# Fitting a helical minibinder to a carboxyltransferase domain

This site on a carboxyltransferase domain-containing protein from Actinomycetes posed a mixed chemical problem. A binder had to cover a leucine-rich sheet and the loops beside it, where aromatic rings and prolines lay among charged side chains and exposed backbone. Burying the nonpolar surface meant also accommodating those polar groups.

The target sequence was: MSAITVPRAPLRILPAGDRSMLVAPDEHADLVAFIDLLRRELPGGVHDVLPAAQTVLVTMTDAADSRAVEEQLRQLFRSIQGAGSAEALPDDVRTIPVRYDGPDLESVAAQLGISVRALIAAHTRTVWRCSFIGFAPGFGYLESTESGLAVPRRSESRTSVPAGSVALADGYSAVYPRRSPGGWQLIGTTDVRMWDLDRAEPSLLRPGTRVRFTEEAGE

The starting 91-residue minibinder was: MTKREIKLNSIFRQLTYMAVFVERKKVLGEDTSETIEELKELLEEYRQGMKKYFNPKAVDEFFDELNEIVESFTVEEVRDIQEKYYEKILS

Co-folded model of the target and the binder:
């Protein structure tokens, strides 16, 4: 009797208009490794690499052969080995003060099986990295492999989440830059503006920015 | 790079991220109707905010063109419009 080998599912690559492809690996670690590889070894015919939560949009040059680009993307995906990106340890860590007064704070702690104090300690000691920017201006998706703070989104989204809400979802942390609907679990608030057109650089965060949260006294 | 160029590049990059989000939803077969309504609101905020710092006539023309494609809002369309207006907005 031979062991049954489960074949790997093919990489999902979906057309996105005439000059783009949406690449959607099943595993988040594969997506991260793939994005890092694409940026180092930009295939011929690729114009830009635009990450999102579970996908990367790959745009092509006008002259590109889409079949050839697709085959190169599949070849690169097969070669990923978890090779680390060369990540500089920047001295430039942004600090965001947080009042841990969010309406979901106790529930998140319970879901994780830890105390509220342990949740706050884990959130503040973690150095987060912005992986990508979302739809709302200044909404940076902050990721860490070491936080231990992965909780699902709420089963029912809130119709209105206040600006400055500090949140967790699916292993990410973020600060809501504006009032909007949302399903992230809310653990605190900050007065730091994530997006401000009056600043020379309107966005506080960009992909690659490192962030540390601090507990603000005086609730 | 000048402070005005830094600001414009940052705004244009955010508009590109909005386009990525819309286009991804469409390719994946997800409903975009609420996203497009939020996009219309954000585009109007950007139009008004940018007129404080950039050529207001060029800003209005730029956002008028973005509004013409707001229902599709693909990365290709947004990129093409951004390239057309970049220098005019800085002028």
């Amino acid at each position: 009797m031979s062991a049954i080998t489960v074949p790997r599912a093919p990489l999902r690559i979906l057309p996105a208009g005439d000059r783009s492809m949406l690449v959607a690996p099943d595993e988040h670690a594969d997506l991260v490794a793939f994005i890092d590889l694409l940026r180092r070894e930009l295939p011929g015919g690729v114009h830009d690499v635009l990450p999102a939560a579970q996908t990367v949009l790959v745009t092509m040059t006008d002259a590109a052969d889409s079949r050839a680009v697709e085959e190169q993307l599949r070849q690169l995906f097969r070669s990923i080995q978890g090779a680390g990106s060369a990540e500089a340890l920047p001295d430039d860590v942004r600090t965001i003060p947080v009042r841990y007064d969010g309406p979901d704070l106790e529930s998140v702690a319970a879901q994780l099986g830890i105390s509220v104090r342990a949740l706050i300690a884990a959130h503040t000691r973690t150095v987060w990295r912005c992986s990508f920017i979302g739809f709302a201006p200044g909404f940076g998706y902050l990721e860490s492999t070491e936080s231990g703070l992965a909780v699902p989104r709420r089963s029912e989204s809130r119709t209105s989440v206040p600006a400055g809400s500090v949140a967790l979802a699916d292993g990410y942390s973020a600060v809501y830059p504006r009032r909007s609907p949302g399903g992230w679990q809310l653990i605190g608030t900050t007065d730091v503006r994530m997006w401000d057109l009056d600043r020379a650089e309107p966005s506080l965060l960009r992909p690659g920015t490192r962030v540390r949260f601090t507990e603000e006294a005086g609730e | 790079m000048t402070k005005r160029e830094i600001k414009l590049n940052s705004i244009f990059r955010q508009l590109t991220y909005m386009a990525v989000f819309v286009e991804r939803k469409k390719v994946l077969g997800e409903d975009t109707s609420e996203t497009i309504e939020e996009l219309k609101e954000l585009l109007e905020e950007y139009r008004q905010g940018m007129k404080k710092y950039f050529n207001p006539k060029a800003v209005d023309e730029f956002f008028d063109e973005l509004n013409e494609i707001v229902e599709s809002f693909t990365v290709e369309e947004v990129r093409d419009i951004q390239e057309k207006y970049y220098e005019k907005i800085l002028s």

Nothing here was measured: the structures were predicted, and each effect came from comparing the modelled interfaces. All substitutions were made in the binder, and each variant was built on and compared with the best design up to that point, the parent sequence.

## p.Phe21His + p.Arg24Gln

On binder helix 1, Phe21 lay against target Phe135, and Arg24 against target Leu22 and Thr55. With histidine and glutamine in their places, predicted affinity stayed about the same. His21 still met target Phe135 and hydrogen-bonded to the Ile133 backbone, while Gln24 bonded to target Thr55. These polar contacts may have offset the lost packing against target Leu22. The parent sequence was kept.

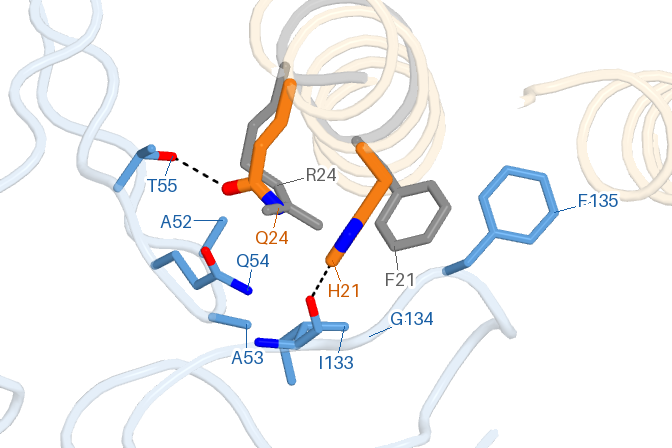
The p.Phe21His + p.Arg24Gln sites, with old side chains in gray, new ones in orange, and target residues including Thr55, Ile133 and Phe135 in blue. Throughout, dashed lines are the polar contacts of just the one model drawn; some don't hold up in repeat predictions, and the text doesn't count them.

## p.Arg24Ile

Binder Arg24, which reached Leu22 and Thr55 on the target's sheet, became isoleucine. This was expected neither to help nor to hurt, and was not retained. Ile24 touched only target Leu22, suggesting that neither the positive charge nor the threonine contact was essential.

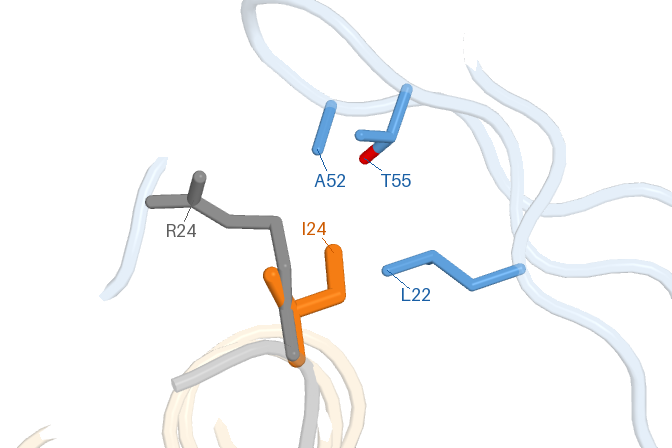
The p.Arg24Ile substitution beside target Leu22, Ala52 and Thr55.

## p.Phe21His + p.Arg24Ala

Histidine again replaced binder Phe21 beside target Phe135, and Arg24, over target Leu22 and Thr55, became alanine. The variant was predicted to bind about as tightly as the parent sequence, which stayed. His21 again found the backbone of target Ile133, and even Ala24 reached target Leu22. Most of the arginine seemed dispensable, at least in this pairing.

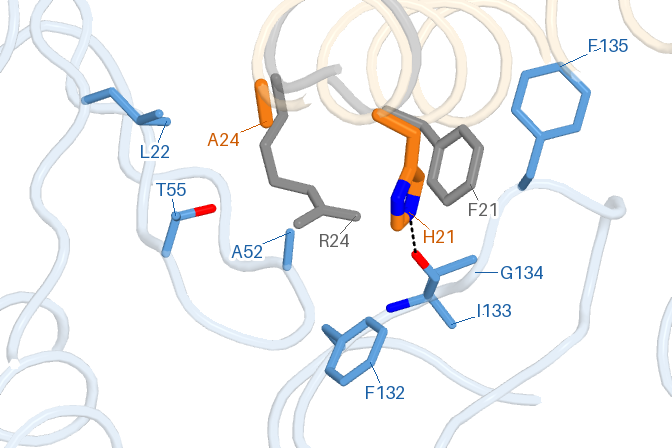
The p.Phe21His + p.Arg24Ala pair with target Leu22, Thr55 and Phe132 through Phe135.

## p.Leu42Lys

On binder helix 2, Leu42 sat against target Phe135, Pro137 and Arg178. When it became lysine, predicted affinity decreased, and the variant was dropped. Lys42 only grazed target Phe135, and binder Met18 and Tyr46 lost contact with target Pro137 and Trp195, respectively. A charged amine was probably ill suited to a nonpolar patch bordered by an arginine.

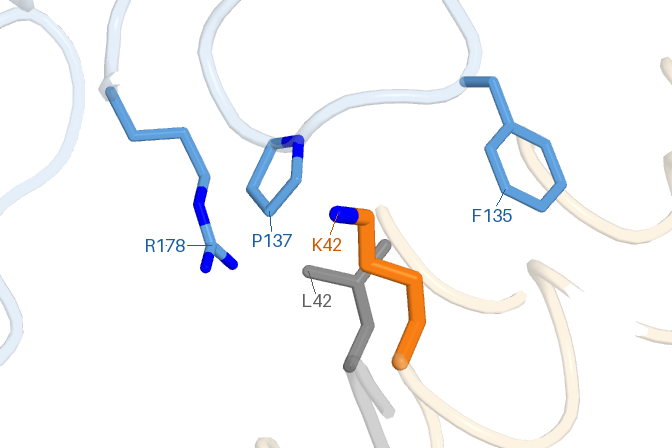
The p.Leu42Lys substitution facing target Phe135, Pro137 and Arg178.

## p.Met18Leu

Met18 on binder helix 1 spanned target Phe135 and Pro137. The leucine variant was predicted to bind more weakly and was set aside. Leu18 kept only the phenylalanine contact, and binder Gln14 lost its hydrogen bond to the backbone of target Phe135. Leucine is hydrophobic too, but its shorter, branched shape may have fitted this loop less well than flexible methionine.

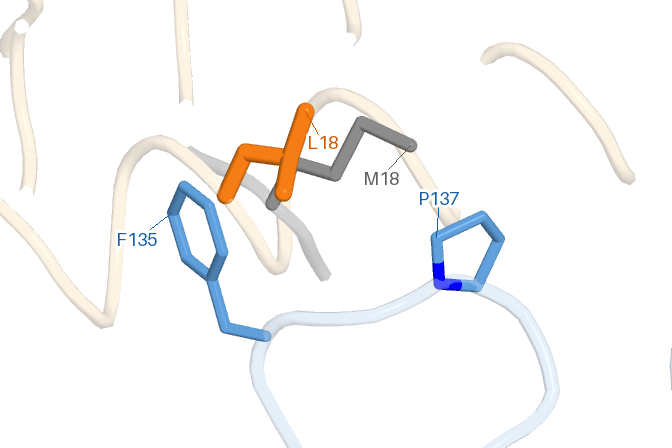
The p.Met18Leu substitution next to target Phe135 and Pro137.

## p.Glu68Lys

Glu68 on binder helix 3 had no lasting contact with the target. Reversing its charge left predicted affinity essentially unchanged, and the parent sequence stood. Lys68 found no steady partner either, as suited a position outside the interface.

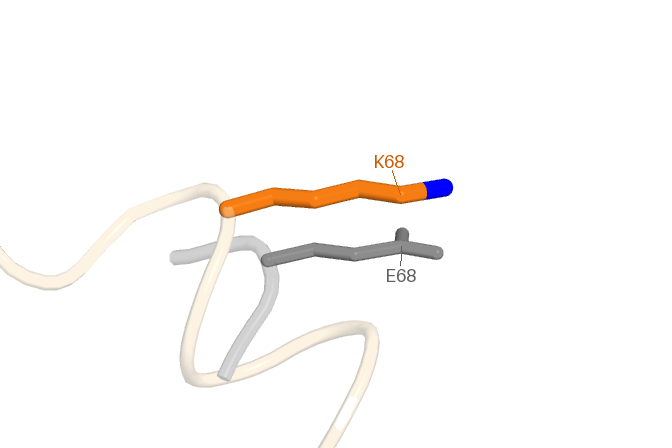
The p.Glu68Lys substitution, with no target residue near enough to draw.

## p.Leu42Tyr

Tyrosine replaced binder Leu42 against target Phe135, Pro137 and Arg178. This variant was predicted to bind more tightly and became the parent sequence. Tyr42 kept those partners and added target Ala136, while binder Val20 and Phe21 gained contacts with target Leu57 and Ala52, respectively. The broad ring probably covered the loop more fully, and aromatic faces sit well against proline and arginine. The gain came despite lost salt bridges to target Asp48 and Arg19.

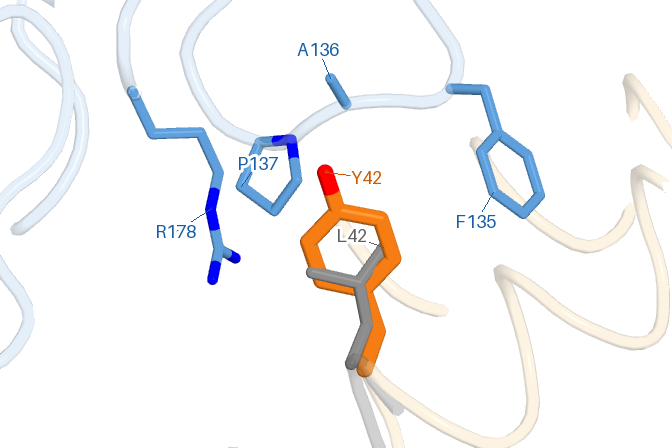
The p.Leu42Tyr substitution among target Phe135, Ala136, Pro137 and Arg178.

## p.Glu23Gln

Glu23 on binder helix 1 rested against target Ala16. Exchanging it for glutamine made little difference to predicted affinity, so glutamate stayed. The amide hydrogen-bonded to the backbone of target Ala16, but may merely have replaced an equally good bond to water.

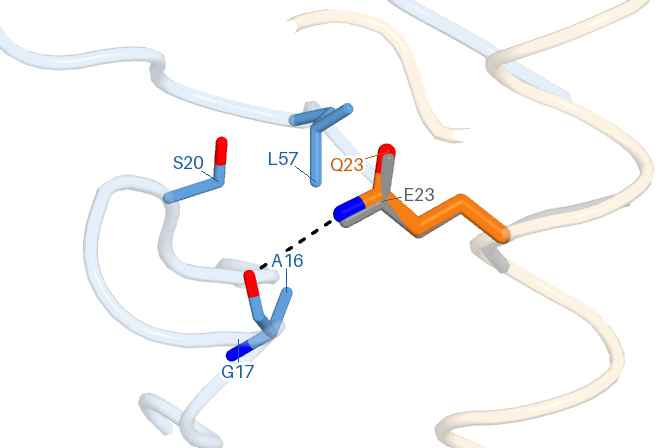
The p.Glu23Gln substitution near target Ala16, Gly17, Ser20 and Leu57.

## p.Tyr42Phe

Binder Tyr42, covering target Phe135, Ala136, Pro137 and Arg178, became phenylalanine. Modelled binding held steady, and Tyr42 remained in the parent sequence. Phe42 touched the same residues, which suggested that the advantage over leucine came from the ring and did not need the hydroxyl.

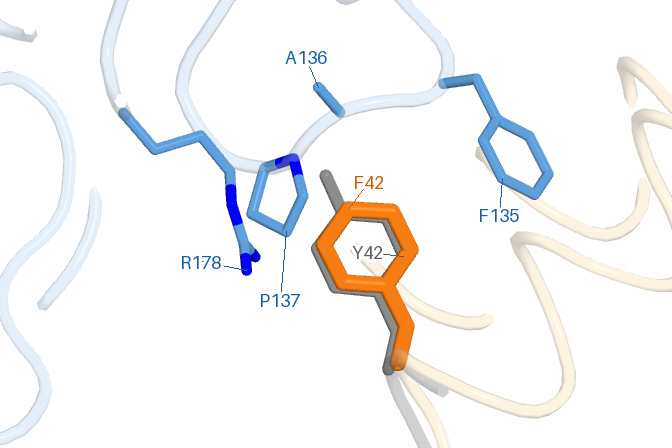
The p.Tyr42Phe substitution with target Phe135, Ala136, Pro137 and Arg178.

## p.Lys7Glu + p.Phe21Leu

Lys7 on binder helix 1 hydrogen-bonded to the backbone of target Leu197 and Arg199 and leaned on Pro202. Binder Phe21 now touched target Ala52, Phe132, Gly134 and Phe135. With glutamate and leucine substituted, predicted affinity decreased sharply, and the pair was rejected.

The binder could not be placed reliably, so no new contacts could be read. Glutamate cannot donate hydrogen bonds to backbone carbonyls as lysine does, which offered a plausible explanation, but losing the Phe21 ring could also have contributed.

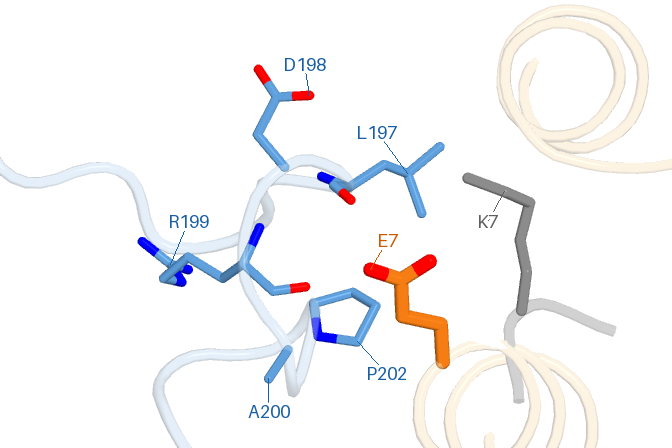
The p.Lys7Glu substitution beside target Leu197 through Ala200 and Pro202.

## p.Val75Glu + p.Glu76His

On binder helix 4, Val75 touched target Leu50 and Leu57, and Glu76 lay along target Arg19. Glutamate and histidine here were expected to have little net effect, and neither was kept. Glu75 left the leucines for target Thr59, while His76 stayed by target Arg19 and hydrogen-bonded to target Asp62. New polar contacts may have balanced the lost nonpolar ones.

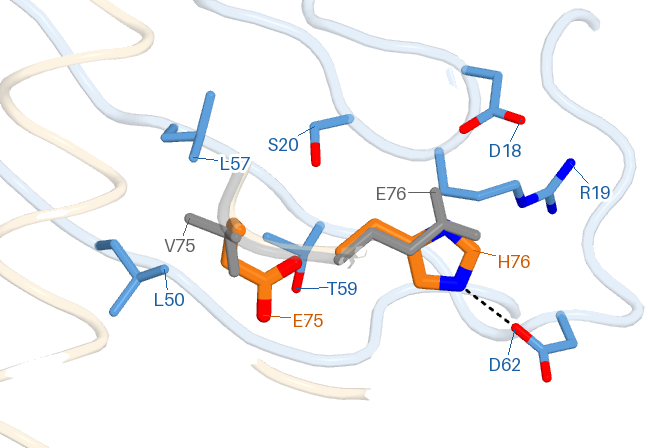
The p.Val75Glu + p.Glu76His pair with target Arg19, Leu50, Leu57, Thr59 and Asp62.

## p.Tyr17His + p.Phe21Trp

Tyr17 on binder helix 1, touching target Ile133 and Pro207, became histidine, and Phe21, between target Ala52 and the Phe135 loop, became tryptophan. Predicted binding was comparable to that of the parent sequence, which was retained. His17 gave up the proline contact, whereas Trp21 added target Ala53 and a hydrogen bond to the Ile133 backbone. The effects may have cancelled, or both may have been small.

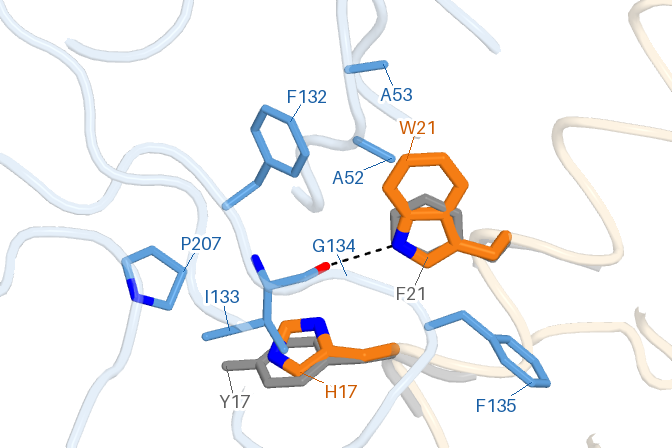
The p.Tyr17His + p.Phe21Trp pair with target Ala52, Ala53, Ile133, Phe135 and Pro207.

## p.Lys7Ala + p.Arg24Glu

Alanine replaced binder Lys7 at the backbone of target Leu197 and Arg199. Glutamate replaced binder Arg24, which here touched target Leu22 and hydrogen-bonded to Thr55 and the Ala52 backbone. The combination was expected to hurt binding severely and was discarded.

Ala7 merely brushed target Leu197 and Pro202, and binder Ser10 and Gln14 lost contacts with target Glu201 and Trp195, respectively. Glu24 remained engaged, bonding to the target backbone from Ala53 to Thr55. Since other replacements of Arg24 had been tolerated, losing Lys7 seemed the likelier cause, although a penalty for negative charge at position 24 could not be excluded.

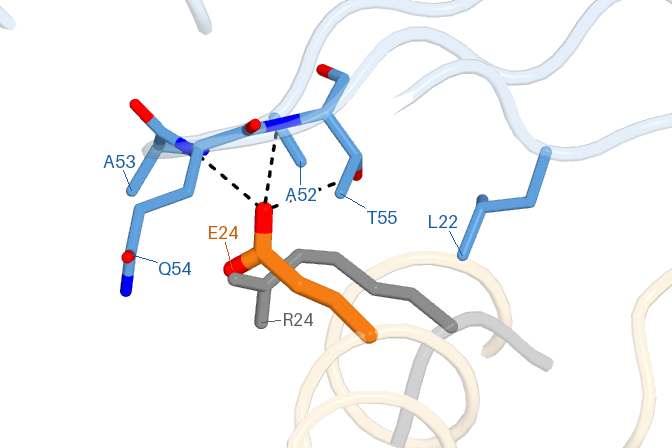
The p.Arg24Glu substitution against target Leu22 and Ala52 through Thr55.

## p.Val20Ala + p.Tyr46Phe

Val20 on binder helix 1 faced target Leu50 and Leu57, and Tyr46 on helix 2 faced target Pro137 and Trp195. With alanine and phenylalanine, predicted affinity increased, and both were carried into the parent sequence.

Each new residue kept its predecessor's partners, so the direct contacts did not explain the gain. Nearby, binder Tyr17 reached target Leu50, and binder Arg13 regained its salt bridge to target Asp48. Alanine may have let helix 1 settle closer, or phenylalanine may have avoided burying a hydroxyl, but neither was tested alone.

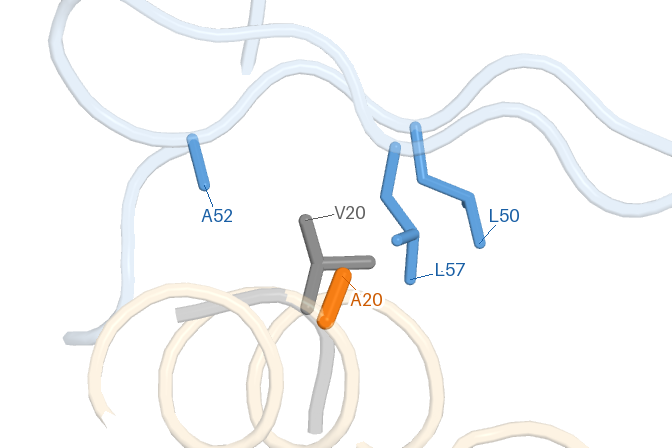
The p.Val20Ala substitution over target Leu50, Ala52 and Leu57.

## p.Met18Gln + p.Arg24Gln

Glutamine replaced both binder Met18, against target Phe135 and Pro137, and binder Arg24, against target Leu22, Ala52, Ala53 and Thr55. Predicted affinity hardly moved, and the parent sequence stayed. Gln24 kept target Leu22 and hydrogen-bonded to Thr55. Like leucine before it, Gln18 lost target Pro137, but it bonded to the Phe135 backbone, perhaps a compensation unavailable to leucine.

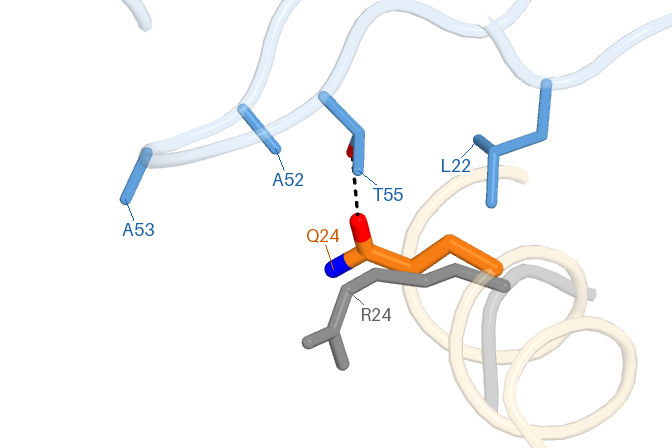
The p.Arg24Gln substitution near target Leu22, Ala52, Ala53 and Thr55.

## p.Glu23Gln in the Ala20 and Phe46 background

Binder Glu23 now lay against target Leu57. Glutamine was again predicted to bind about equally well and was not adopted. It kept that contact and bonded to the backbone of target Ala16, reinforcing the impression that this hydrogen bond added little.

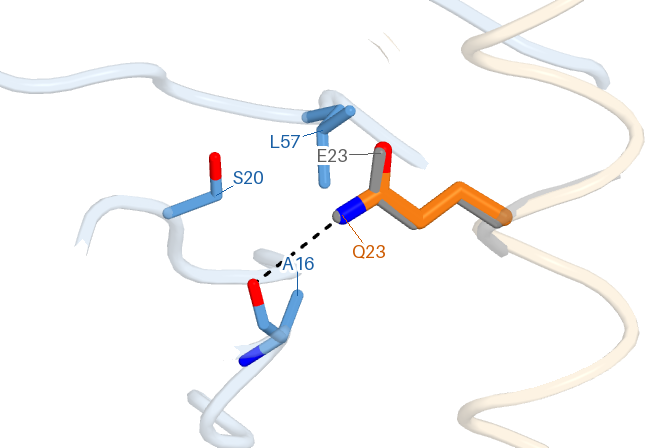
The p.Glu23Gln substitution with target Ala16, Ser20 and Leu57.

## p.Ile6Phe + p.Glu45Phe

Ile6 on binder helix 1 touched target Glu201, and Glu45 on helix 2 formed a salt bridge with target Arg178. Making both phenylalanine had no clear effect on computed binding, and neither was carried forward. Phe6 kept the same partner, while Phe45 only skimmed the arginine. The salt bridge appeared dispensable in this pairing, and extra rings brought no evident benefit.

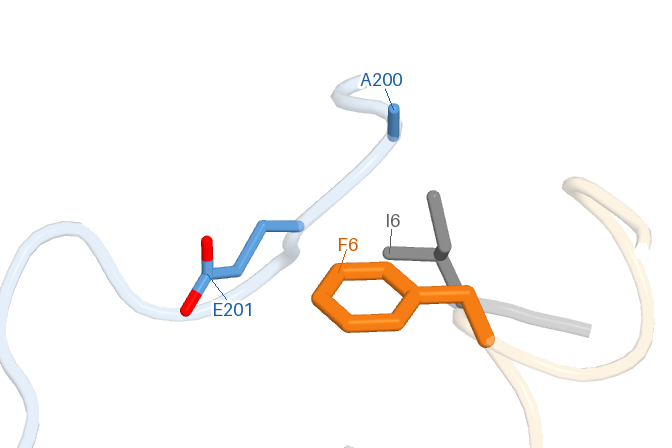
The p.Ile6Phe substitution beside target Ala200 and Glu201.

## p.Lys52Tyr

Lys52 on binder helix 2 made a salt bridge with target Asp198. The tyrosine variant was predicted to bind much like the parent sequence, which was kept. Tyr52 had no persistent target contact, and binder Tyr53 no longer rested against the aspartate. This ion pair probably contributed little, as is common where water competes for the charges.

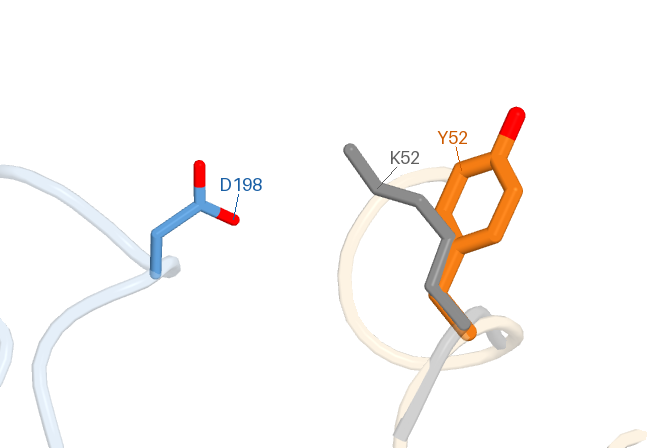
The p.Lys52Tyr substitution near target Asp198.

## p.Val20Ala + p.Leu42Tyr + p.Tyr46Phe

The best design overall carried these three substitutions. It was predicted to bind much more tightly than the starting design, and its interface was modelled with confidence.

Its sequence was: MTKREIKLNSIFRQLTYMAAFVERKKVLGEDTSETIEELKEYLEEFRQGMKKYFNPKAVDEFFDELNEIVESFTVEEVRDIQEKYYEKILS

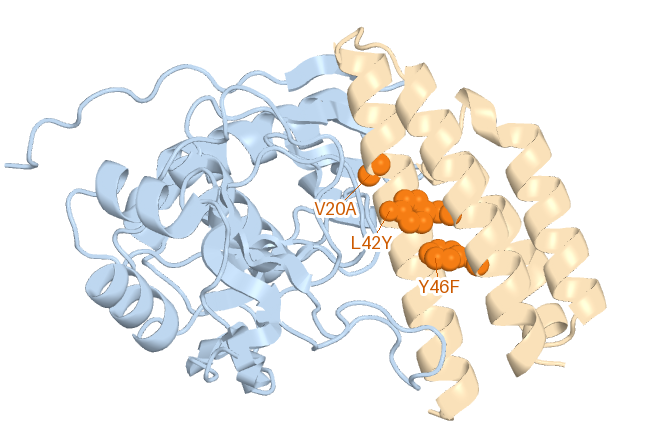
The whole final complex, with the target in pale blue, the binder in pale orange, and p.Val20Ala + p.Leu42Tyr + p.Tyr46Phe as orange spheres.

## What the predictions favored

The predictions favored a binder that covered the target's Phe135 to Pro137 loop with well-fitting nonpolar side chains. The clearest preference was for an aromatic ring at binder position 42, either tyrosine or phenylalanine. Methionine suited position 18, although glutamine was tolerated in one pairing. Small Ala20 over the target's leucines and Phe46 against target Pro137 and Trp195 were favored as a pair.

Among polar contacts, those to the target's loop backbone looked most worth preserving: binder Lys7 to target Leu197 and Arg199, and binder Gln14, never itself varied, to target Gly134 and Phe135. Both variants lacking Lys7 were predicted to bind far more weakly, though each carried a second substitution. Binder position 21 accepted histidine or tryptophan in combinations, position 24 accepted several uncharged residues, and the changes at 6, 23, 45, 52, 68, 75 and 76 made little net difference.

The predictions argued against lysine at binder position 42, leucine at 18 and, by inference, any loss of the long, positively charged hydrogen-bond donor at 7.